# Shaping a minibinder against a Bacillaceae minor capsid protein

The target is a minor capsid protein from Bacillaceae. Its site combines a helical surface with nearby strands and a loop, mixing nonpolar and charged side chains.

Target sequence: MNVEQLVLDVLNEQSYDVPVVSPILLEENSIAVMGMTTNEYRHYYDGAKEQSFLFQVLVRHDVQFEAYRTLLQIVNDLLRTEGASNSDSYDFKKITITEDPKKIVQADEYYIFGAQFSADLYIRGVVNND

Starting binder, 77 residues: DEEEEEEEKDEKELAQLLKKIKKLLDAIGGTTEMLEDAFEFYEEFKKNKNDEYAKEIKEFFEMLIEYLKIRLEEKKQ

Backbone model:
């Protein structure tokens, strides 16, 4: 299962003015989702499991205010995802932030802001009657 | 005159939101970086007093307050 794609699916349901990509930023205004660490921490009798993963979201923009505003919108949208289902095969149980949104890069022509998150997923078992 | 009154209301409203941000950051024990950024945007508004910019900064401050309230609730756990 591609965990970056799960986060991309959540973000693509929102309306952002720039492309959302993975795993690295474009050479233009964009949002990137990059997966980090994944741990399965619980297995259920019916084949379902709970899994956590760490991921980072970066926003590149040529205007500092726009980069920060967009990142905060993303942060608040992700933190509201509790219990949401975007697929028949998984639910986001909870997304929490692990590093506050902050400026990472200030270059002559652009800015990058970023935040880090932990996502808990409930992944449904393949036993269809359950 | 109405334009000046609206700008004074915007300035006062932004100042109150910034004060709320500071209060929330103090309660969380968070870093000053977010406050410094918010203050920079507020000072840029006072310098230019652009109505469109004031609306954008207000929305940004409100999003930041929403975020900080979530962080405060997490700390209480």
């Amino acid at each position: 299962m591609n965990v970056e794609q799960l986060v991309l699916d959540v973000l693509n349901e929102q309306s952002y003015d720039v492309p959302v990509v993975s795993p690295i930023l474009l050479e233009e205004n964009s949002i990137a989702v990059m997966g980090m660490t994944t741990n399965e921490y619980r297995h259920y009798y019916d084949g379902a499991k709970e899994q956590s993963f760490l991921f980072q979201v970066l926003v590149r923009h040529d205007v500092q205010f726009e980069a920060y505003r967009t990142l905060l919108q993303i942060v608040n949208d992700l933190l509201r995802t509790e219990g949401a289902s975007n697929s028949d095969s998984y639910d986001f149980k909870k997304i929490t932030i692990t590093e506050d949104p902050k400026k990472i890069v200030q270059a002559d022509e652009y800015y990058i802001f970023g935040a880090q998150f932990s996502a808990d997923l409930y992944i449904r078992g393949v036993v269809n009657n359950d | 005159d109405e334009e000046e009154e609206e700008e004074e209301k915007d300035e006062k409203e932004l100042a109150q939101l910034l004060k709320k941000i500071k209060k929330l950051l103090d309660a969380i024990g968070g870093t000053t970086e977010m406050l410094e950024d918010a203050f920079e945007f507020y000072e840029e508004f006072k310098k230019n007093k652009n109505d469109e910019y004031a609306k954008e900064i207000k929305e940004f401050f409100e999003m930041l307050i929403e975020y900080l309230k979530i962080r405060l609730e997490e700390k209480k756990q």

All structures and binding effects here are computed, not measured in a laboratory. Each step edits the parent sequence, meaning the best binder so far.

## Helices 2 and 3 across the site

Step 1. Binder Glu59 grazes target Arg69, while binder Tyr67 rests against target Leu72, Val75, Leu79, Ile97, Asp100 and Pro101 and hydrogen-bonds to Asp100. Is E59W+Y67W likely to gain or lose affinity?

Prediction: Likely to lose a great deal. The binder can no longer be placed reliably on the target. Tryptophan may be too bulky for the tyrosine's niche, though the two edits are not separated.

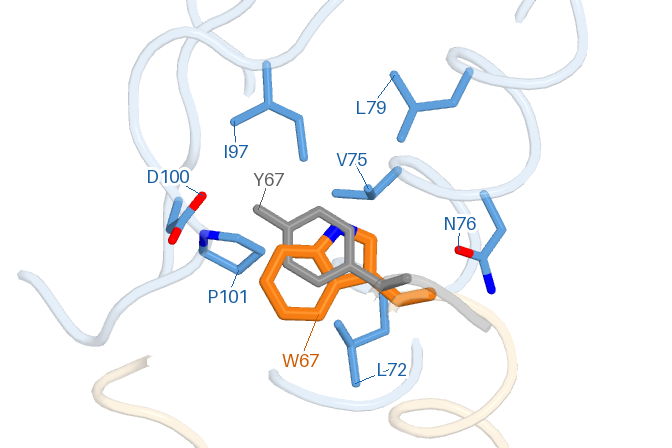
Y67W, with the old side chain gray, the new one orange, and target residues including Leu79, Ile97 and Asp100 blue. In every panel, a dashed line is a polar contact in that particular model; the text goes by what most predictions agree on, which may be fewer bonds.

Step 2. Binder Asp37 lies against target Tyr68, and binder Arg71 forms a salt bridge with target Asp100. Asp10 and Gln16, in binder helix 1, make no lasting contact. What is the binding consequence of D10Y+Q16P+D37L+R71K?

Prediction: Essentially none, so the parent sequence stays. Leu37 meets target Tyr68 and Phe113, and Lys71 keeps the salt bridge. Other contacts come and go. Proline tends to disrupt helices and could be masking a benefit.

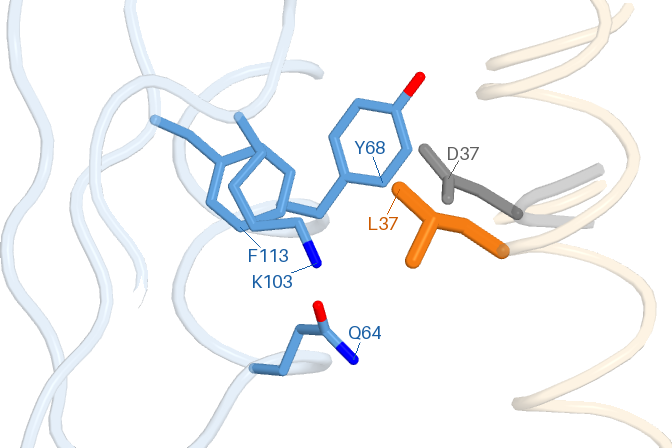
D37L beside target Gln64, Tyr68, Lys103 and Phe113.

Step 3. Binder Asp37 touches target Tyr68, and binder Phe60 sits among target Phe65, Tyr68, Arg69 and Leu72. Does D37L+F60L strengthen or weaken the complex?

Prediction: Strengthens it, and both edits carry forward. Leu60 keeps the same partners, Leu37 adds target Phe113, and binder Glu33 gains a hydrogen bond to the backbone of target Lys103. Leucine plausibly suits the aromatic patch better than a charged aspartate, but neither edit can claim the gain alone.

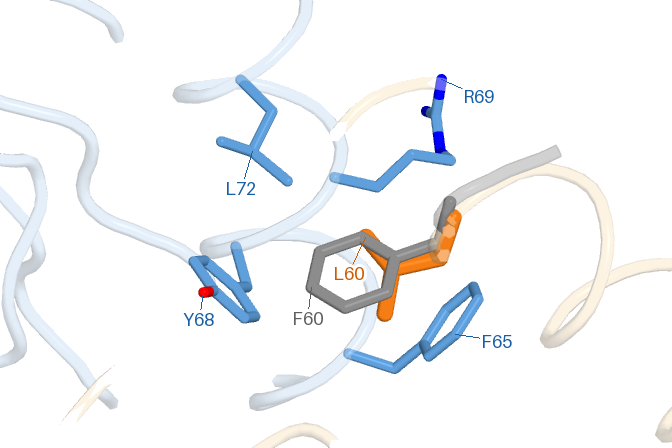
F60L among target Phe65, Tyr68, Arg69 and Leu72.

Step 4. Binder Tyr67 nestles against target Val75, Leu79, Ile97 and Pro101 and hydrogen-bonds to Asp100. Where does Y67R stand relative to the parent sequence?

Prediction: Far behind, with no dependable binding arrangement. Arginine could in principle pair with target Asp100, but its flexible, charged side chain is probably a poor substitute for a ring in these largely nonpolar surroundings.

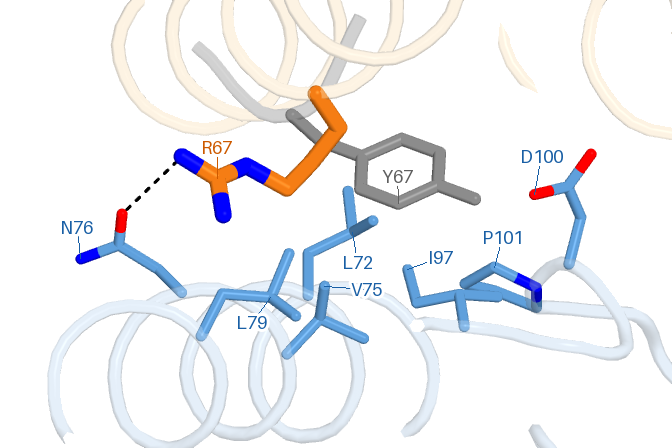
Y67R with target Val75, Leu79, Ile97, Asp100 and Pro101.

Step 5. Binder Leu37 contacts target Tyr68 and Phe113. Is L37W likely to gain or lose affinity?

Prediction: Likely to lose affinity. Trp37 keeps both partners and also reaches target Pro101, Lys102 and Lys103, so lost contacts do not explain the result. The larger ring may fit awkwardly, since touching more surface need not mean matching it better.

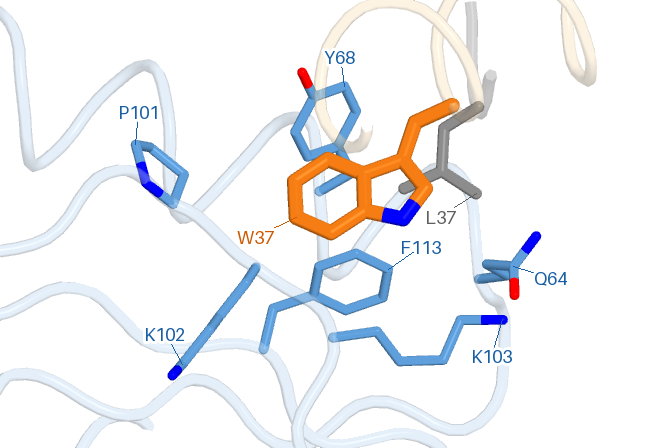
L37W near target Tyr68, Pro101, Lys102, Lys103 and Phe113.

## Helix 3 along the target's helical surface

Step 6. Binder Met63 touches target Arg69 and Gln73 and has a backbone hydrogen bond with Asn76. Binder Glu33 engages target Lys102 and Lys103, while binder Glu56 and Ile70 meet target Phe65 and Leu79, respectively. What does E33N+E56D+M63F+I70E do to binding?

Prediction: A large decline. Asp56 stays on target Phe65, but Asn33 and Phe63 only skim the surface and Glu70 disengages. Binder Glu66 also loses target Asn76 and its salt bridge with Arg80. The damage appears spread over several positions.

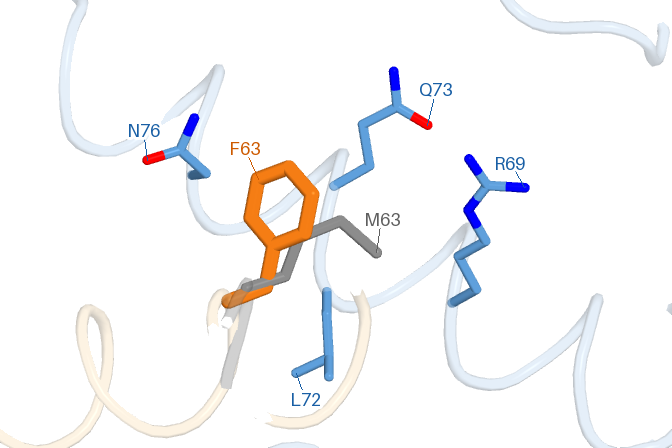
M63F beside target Arg69, Leu72, Gln73 and Asn76.

Step 7. Binder Met63 lies along target Arg69 and Gln73. Does M63L alone strengthen or weaken the complex?

Prediction: Strengthens it, and the edit joins the parent sequence. Leu63 trades target Arg69 for Leu72 while keeping Gln73 and the backbone bond with Asn76. Binder Glu66 gains its own hydrogen bond to that asparagine. Branched and less flexible than methionine, leucine probably settles more snugly against the target's leucine.

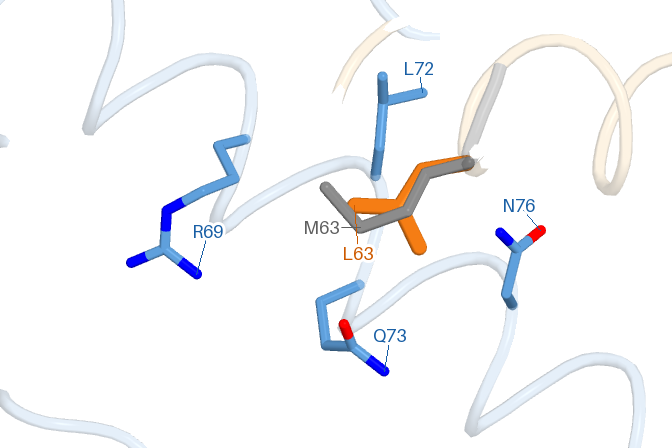
M63L with target Arg69, Leu72, Gln73 and Asn76.

Step 8. Binder Ala54, in helix 3, has no regular partner on the target. Where does A54G stand against the parent sequence?

Prediction: About level, and it is not kept. Gly54 finds no partner either. Glycine can loosen a helix, but any such cost seems small here.

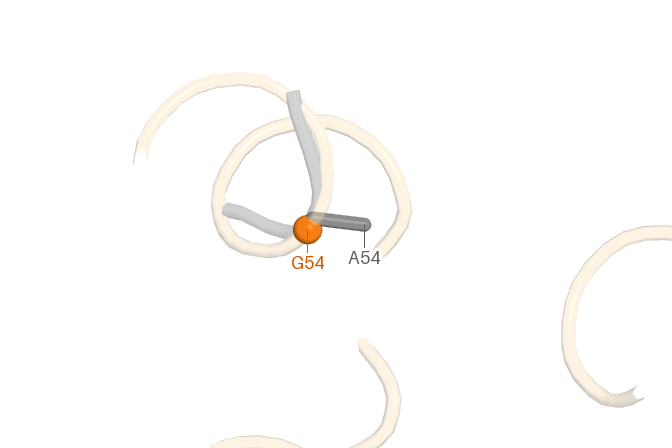
A54G, with no target residue near enough to be drawn.

Step 9. Binder Leu60 contacts target Phe65, Tyr68 and Arg69. Binder Leu63 and Leu64 share target Leu72, and binder Glu74 brushes target Thr96. Is L60A+L63M+L64K+E74K likely to gain or lose affinity?

Prediction: Likely to lose heavily. Ala60 no longer reaches target Arg69, and binder Met63 and Glu66 lack the hydrogen bonds with target Asn76. Lys64 still meets target Leu72, and Lys74 remains marginal. Thinner packing and a charge beside a nonpolar residue may both contribute.

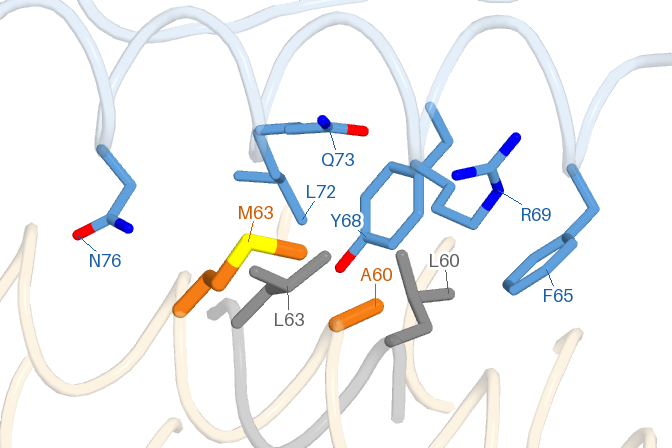
L63M+L60A with target Phe65, Tyr68, Arg69, Leu72, Gln73 and Asn76.

Step 10. Binder Glu66 leans on and hydrogen-bonds to target Asn76, and forms a salt bridge with target Arg80. What is the binding consequence of E66N?

Prediction: Negligible. The parent sequence stays. Asn66 retains only the hydrogen bond, suggesting that the salt bridge adds little, as is common where water competes for the charges.

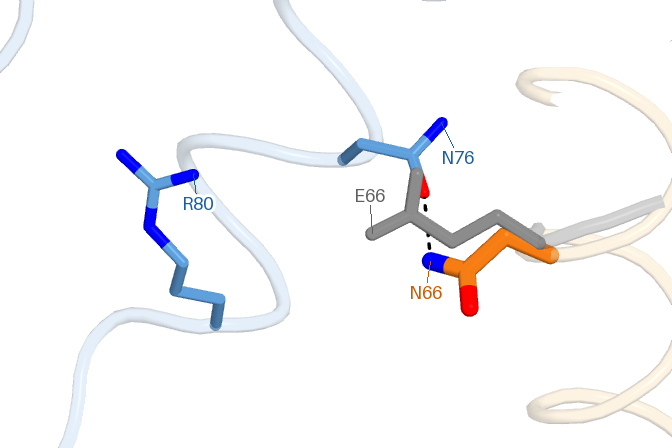
E66N beside target Asn76 and Arg80.

## The target's aromatic patch and Asp100 loop

Step 11. Binder Phe41 touches target Gln64 and Phe65, and binder Ile57 grazes the latter. Binder Leu60 covers target Phe65, Tyr68 and Arg69, and binder Leu64 meets target Leu72. Does F41W+I57S+L60F+L64I strengthen or weaken the complex?

Prediction: Weakens it greatly. Trp41 loses target Gln64, Ser57 falls out of contact, and Phe60 exchanges target Arg69 for Leu72, which Ile64 now hardly reaches. The two larger rings may hold their neighbours off the surface.

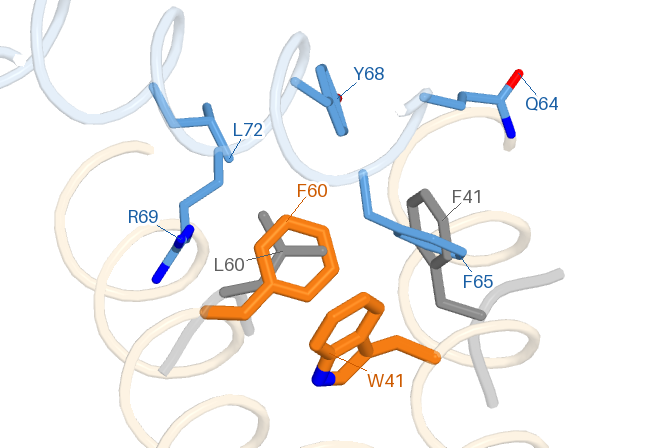
L60F+F41W near target Gln64, Phe65, Tyr68, Arg69 and Leu72.

Step 12. Binder Met34 rests on target Asp100, and binder Leu63 on target Leu72 and Gln73. Where does M34K+L63A stand relative to the parent sequence?

Prediction: Behind it. Lys34 adds a salt bridge with target Asp100 and contact with Pro101, but Ala63 keeps only the backbone bond with target Asn76. The new charge pair probably cannot repay the lost leucine packing, although neither edit is tested alone.

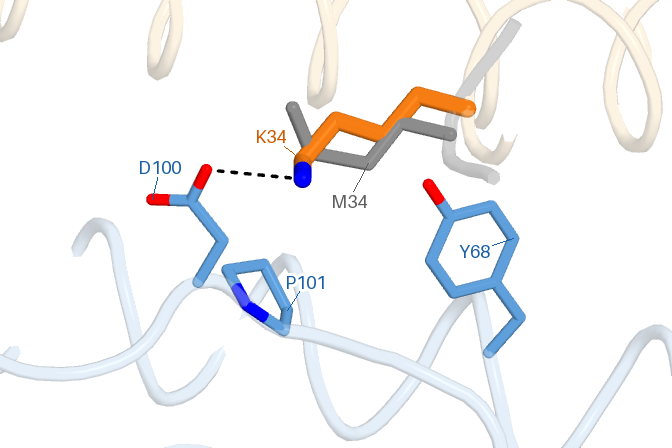
M34K with target Tyr68, Asp100 and Pro101.

Step 13. Binder Glu33 now only skims target Lys102, while binder Tyr67 spans target Val75, Leu79, Ile97, Asp100 and Pro101. Is E33P+Y67V likely to gain or lose affinity?

Prediction: Likely to lose much of it. Pro33 is out of contact, and Val67 reaches only target Val75 and Asn76, with no hydrogen bond to Asp100. Valine seems too short to span the niche, and proline may also disturb binder helix 2.

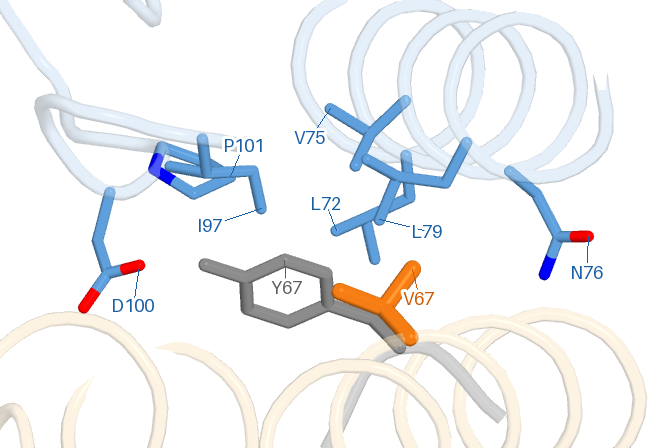
Y67V among target Val75, Asn76, Leu79, Ile97 and Asp100.

Step 14. Binder Phe39 has no consistent target partner, and binder Leu60 sits on target Phe65, Tyr68 and Arg69. What does F39I+L60F mean for binding?

Prediction: Decline. Phe60 adds target Leu72, binder Glu40 gains a hydrogen bond to target Gln64, and Ile39 stays uninvolved, so the contacts offer no explanation. The ring may fit less well, or Ile39 may alter the binder's own packing.

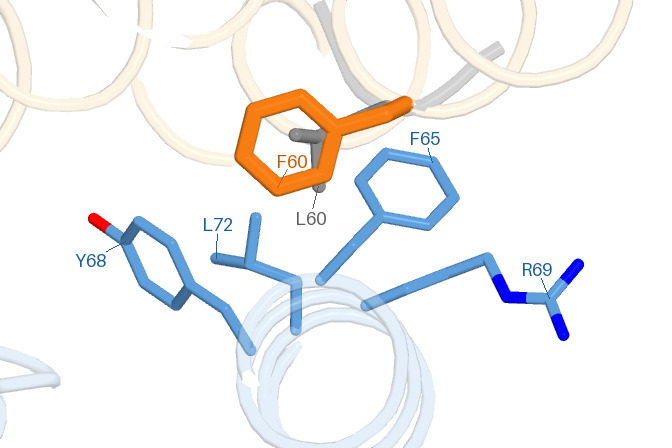
L60F against target Phe65, Tyr68, Arg69 and Leu72.

Step 15. Thr31, in a binder loop, lightly brushes target Asp100, and binder Tyr53 makes no persistent contact. Where does T31L+Y53F stand against the parent sequence?

Prediction: Roughly level, and neither edit is kept. Leu31 settles against target Asp100, while Phe53 stays unengaged. A nonpolar side chain presumably gains little from a charged partner.

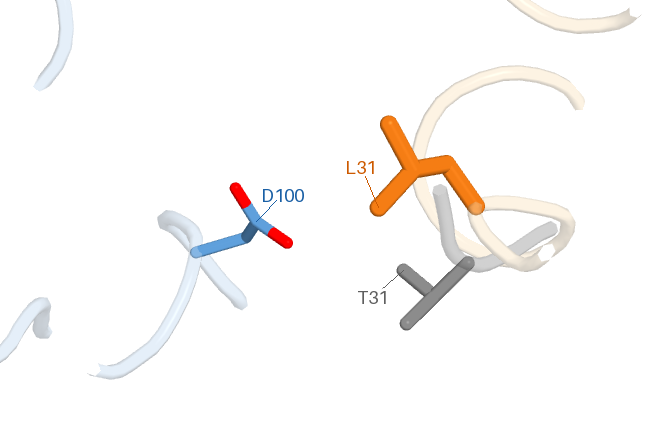
T31L beside target Asp100.

Step 16. Binder Thr31 grazes target Asp100, with which binder Arg71 forms a salt bridge. Binder Leu60 touches target Phe65, Tyr68 and Arg69, and binder Leu64 touches target Leu72. Does T31F+L60F+L64V+R71K strengthen or weaken the complex?

Prediction: Weakens it sharply. Val64 and Lys71 keep their partners, Phe31 has none, and Phe60 adds target Leu72. Binder Leu63 loses that same leucine, and binder Phe41 loses target Gln64. Phe60 may be displacing its neighbours, though the other edits could share the blame.

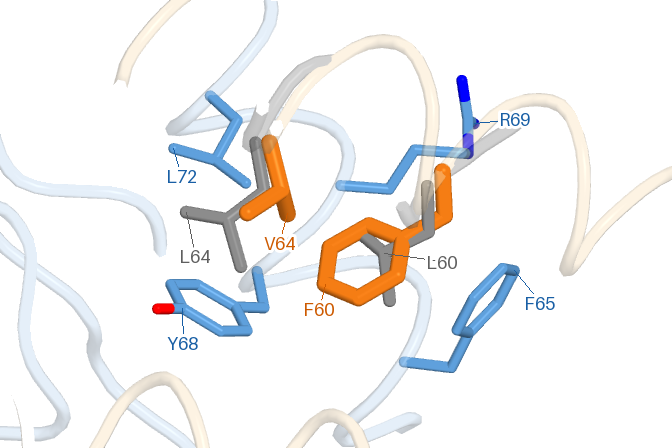
L60F+L64V with target Phe65, Tyr68, Arg69 and Leu72.

Step 17. Binder Leu64 contacts target Leu72, binder Ile57 just reaches target Phe65, and binder Glu8 and Lys76 have no regular partners. Is E8D+I57L+L64V+K76N likely to gain or lose affinity?

Prediction: Likely to gain affinity, and all four edits are kept. Val64 lies against target Tyr68 instead of Leu72, Leu57 remains marginal, and the binder's Asp8 and Asn76 stay uninvolved. Binder Glu40 gains a hydrogen bond to target Gln64, and binder Tyr53 meets target Phe65. A subtle reseating of the helices may be responsible. Valine cannot take sole credit, especially as it also appears in step 16.

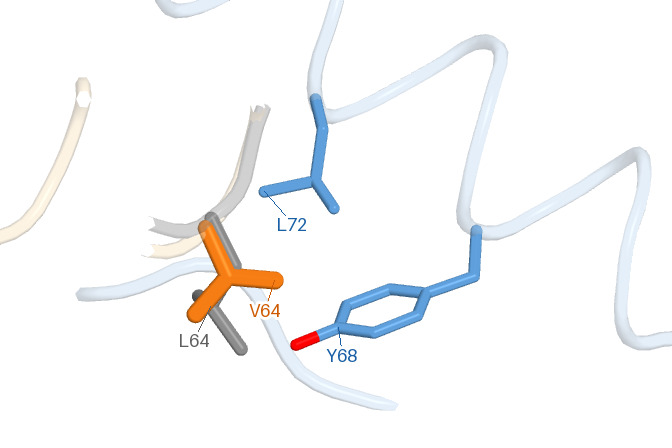
L64V beside target Tyr68 and Leu72.

## The whole interface

The best design comes from step 17 and carries E8D+D37L+I57L+F60L+M63L+L64V+K76N. It is predicted to bind far better than the starting binder, with a confidently modelled interface.

Final sequence: DEEEEEEDKDEKELAQLLKKIKKLLDAIGGTTEMLELAFEFYEEFKKNKNDEYAKELKELFELVIEYLKIRLEEKNQ

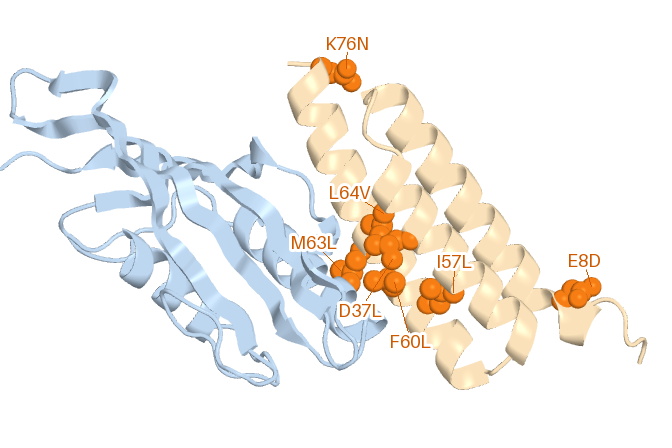
The final complex, with the target pale blue, the binder pale orange, and side chains that differ from the start as orange spheres.

What does this target want from a binder? The predictions favor tyrosine at binder position 67, where it lies among target Val75, Leu79, Ile97 and Pro101 and hydrogen-bonds to Asp100. They also favor medium-sized nonpolar side chains: Leu37 against target Tyr68 and Phe113, Leu60 against target Phe65, Tyr68 and Arg69, and Leu63 against target Leu72 and Gln73. Of these leucines, only Leu63 is introduced as a single edit.

Around them, binder Phe41, Tyr53, Val64 and Ile70 extend the packing, while binder Glu33, Glu40, Glu66 and Arg71 supply polar links. Position 66 accepts asparagine, which keeps the hydrogen bond to target Asn76.

The predictions argue against arginine at binder position 67 and tryptophan at 37. With less certainty, because the edits come in groups, they disfavor tryptophan or valine at 67, phenylalanine or alanine at 60 and 63, and charges at 64 and 70. On this surface, a matching shape appears to count for more than extra bulk or another salt bridge.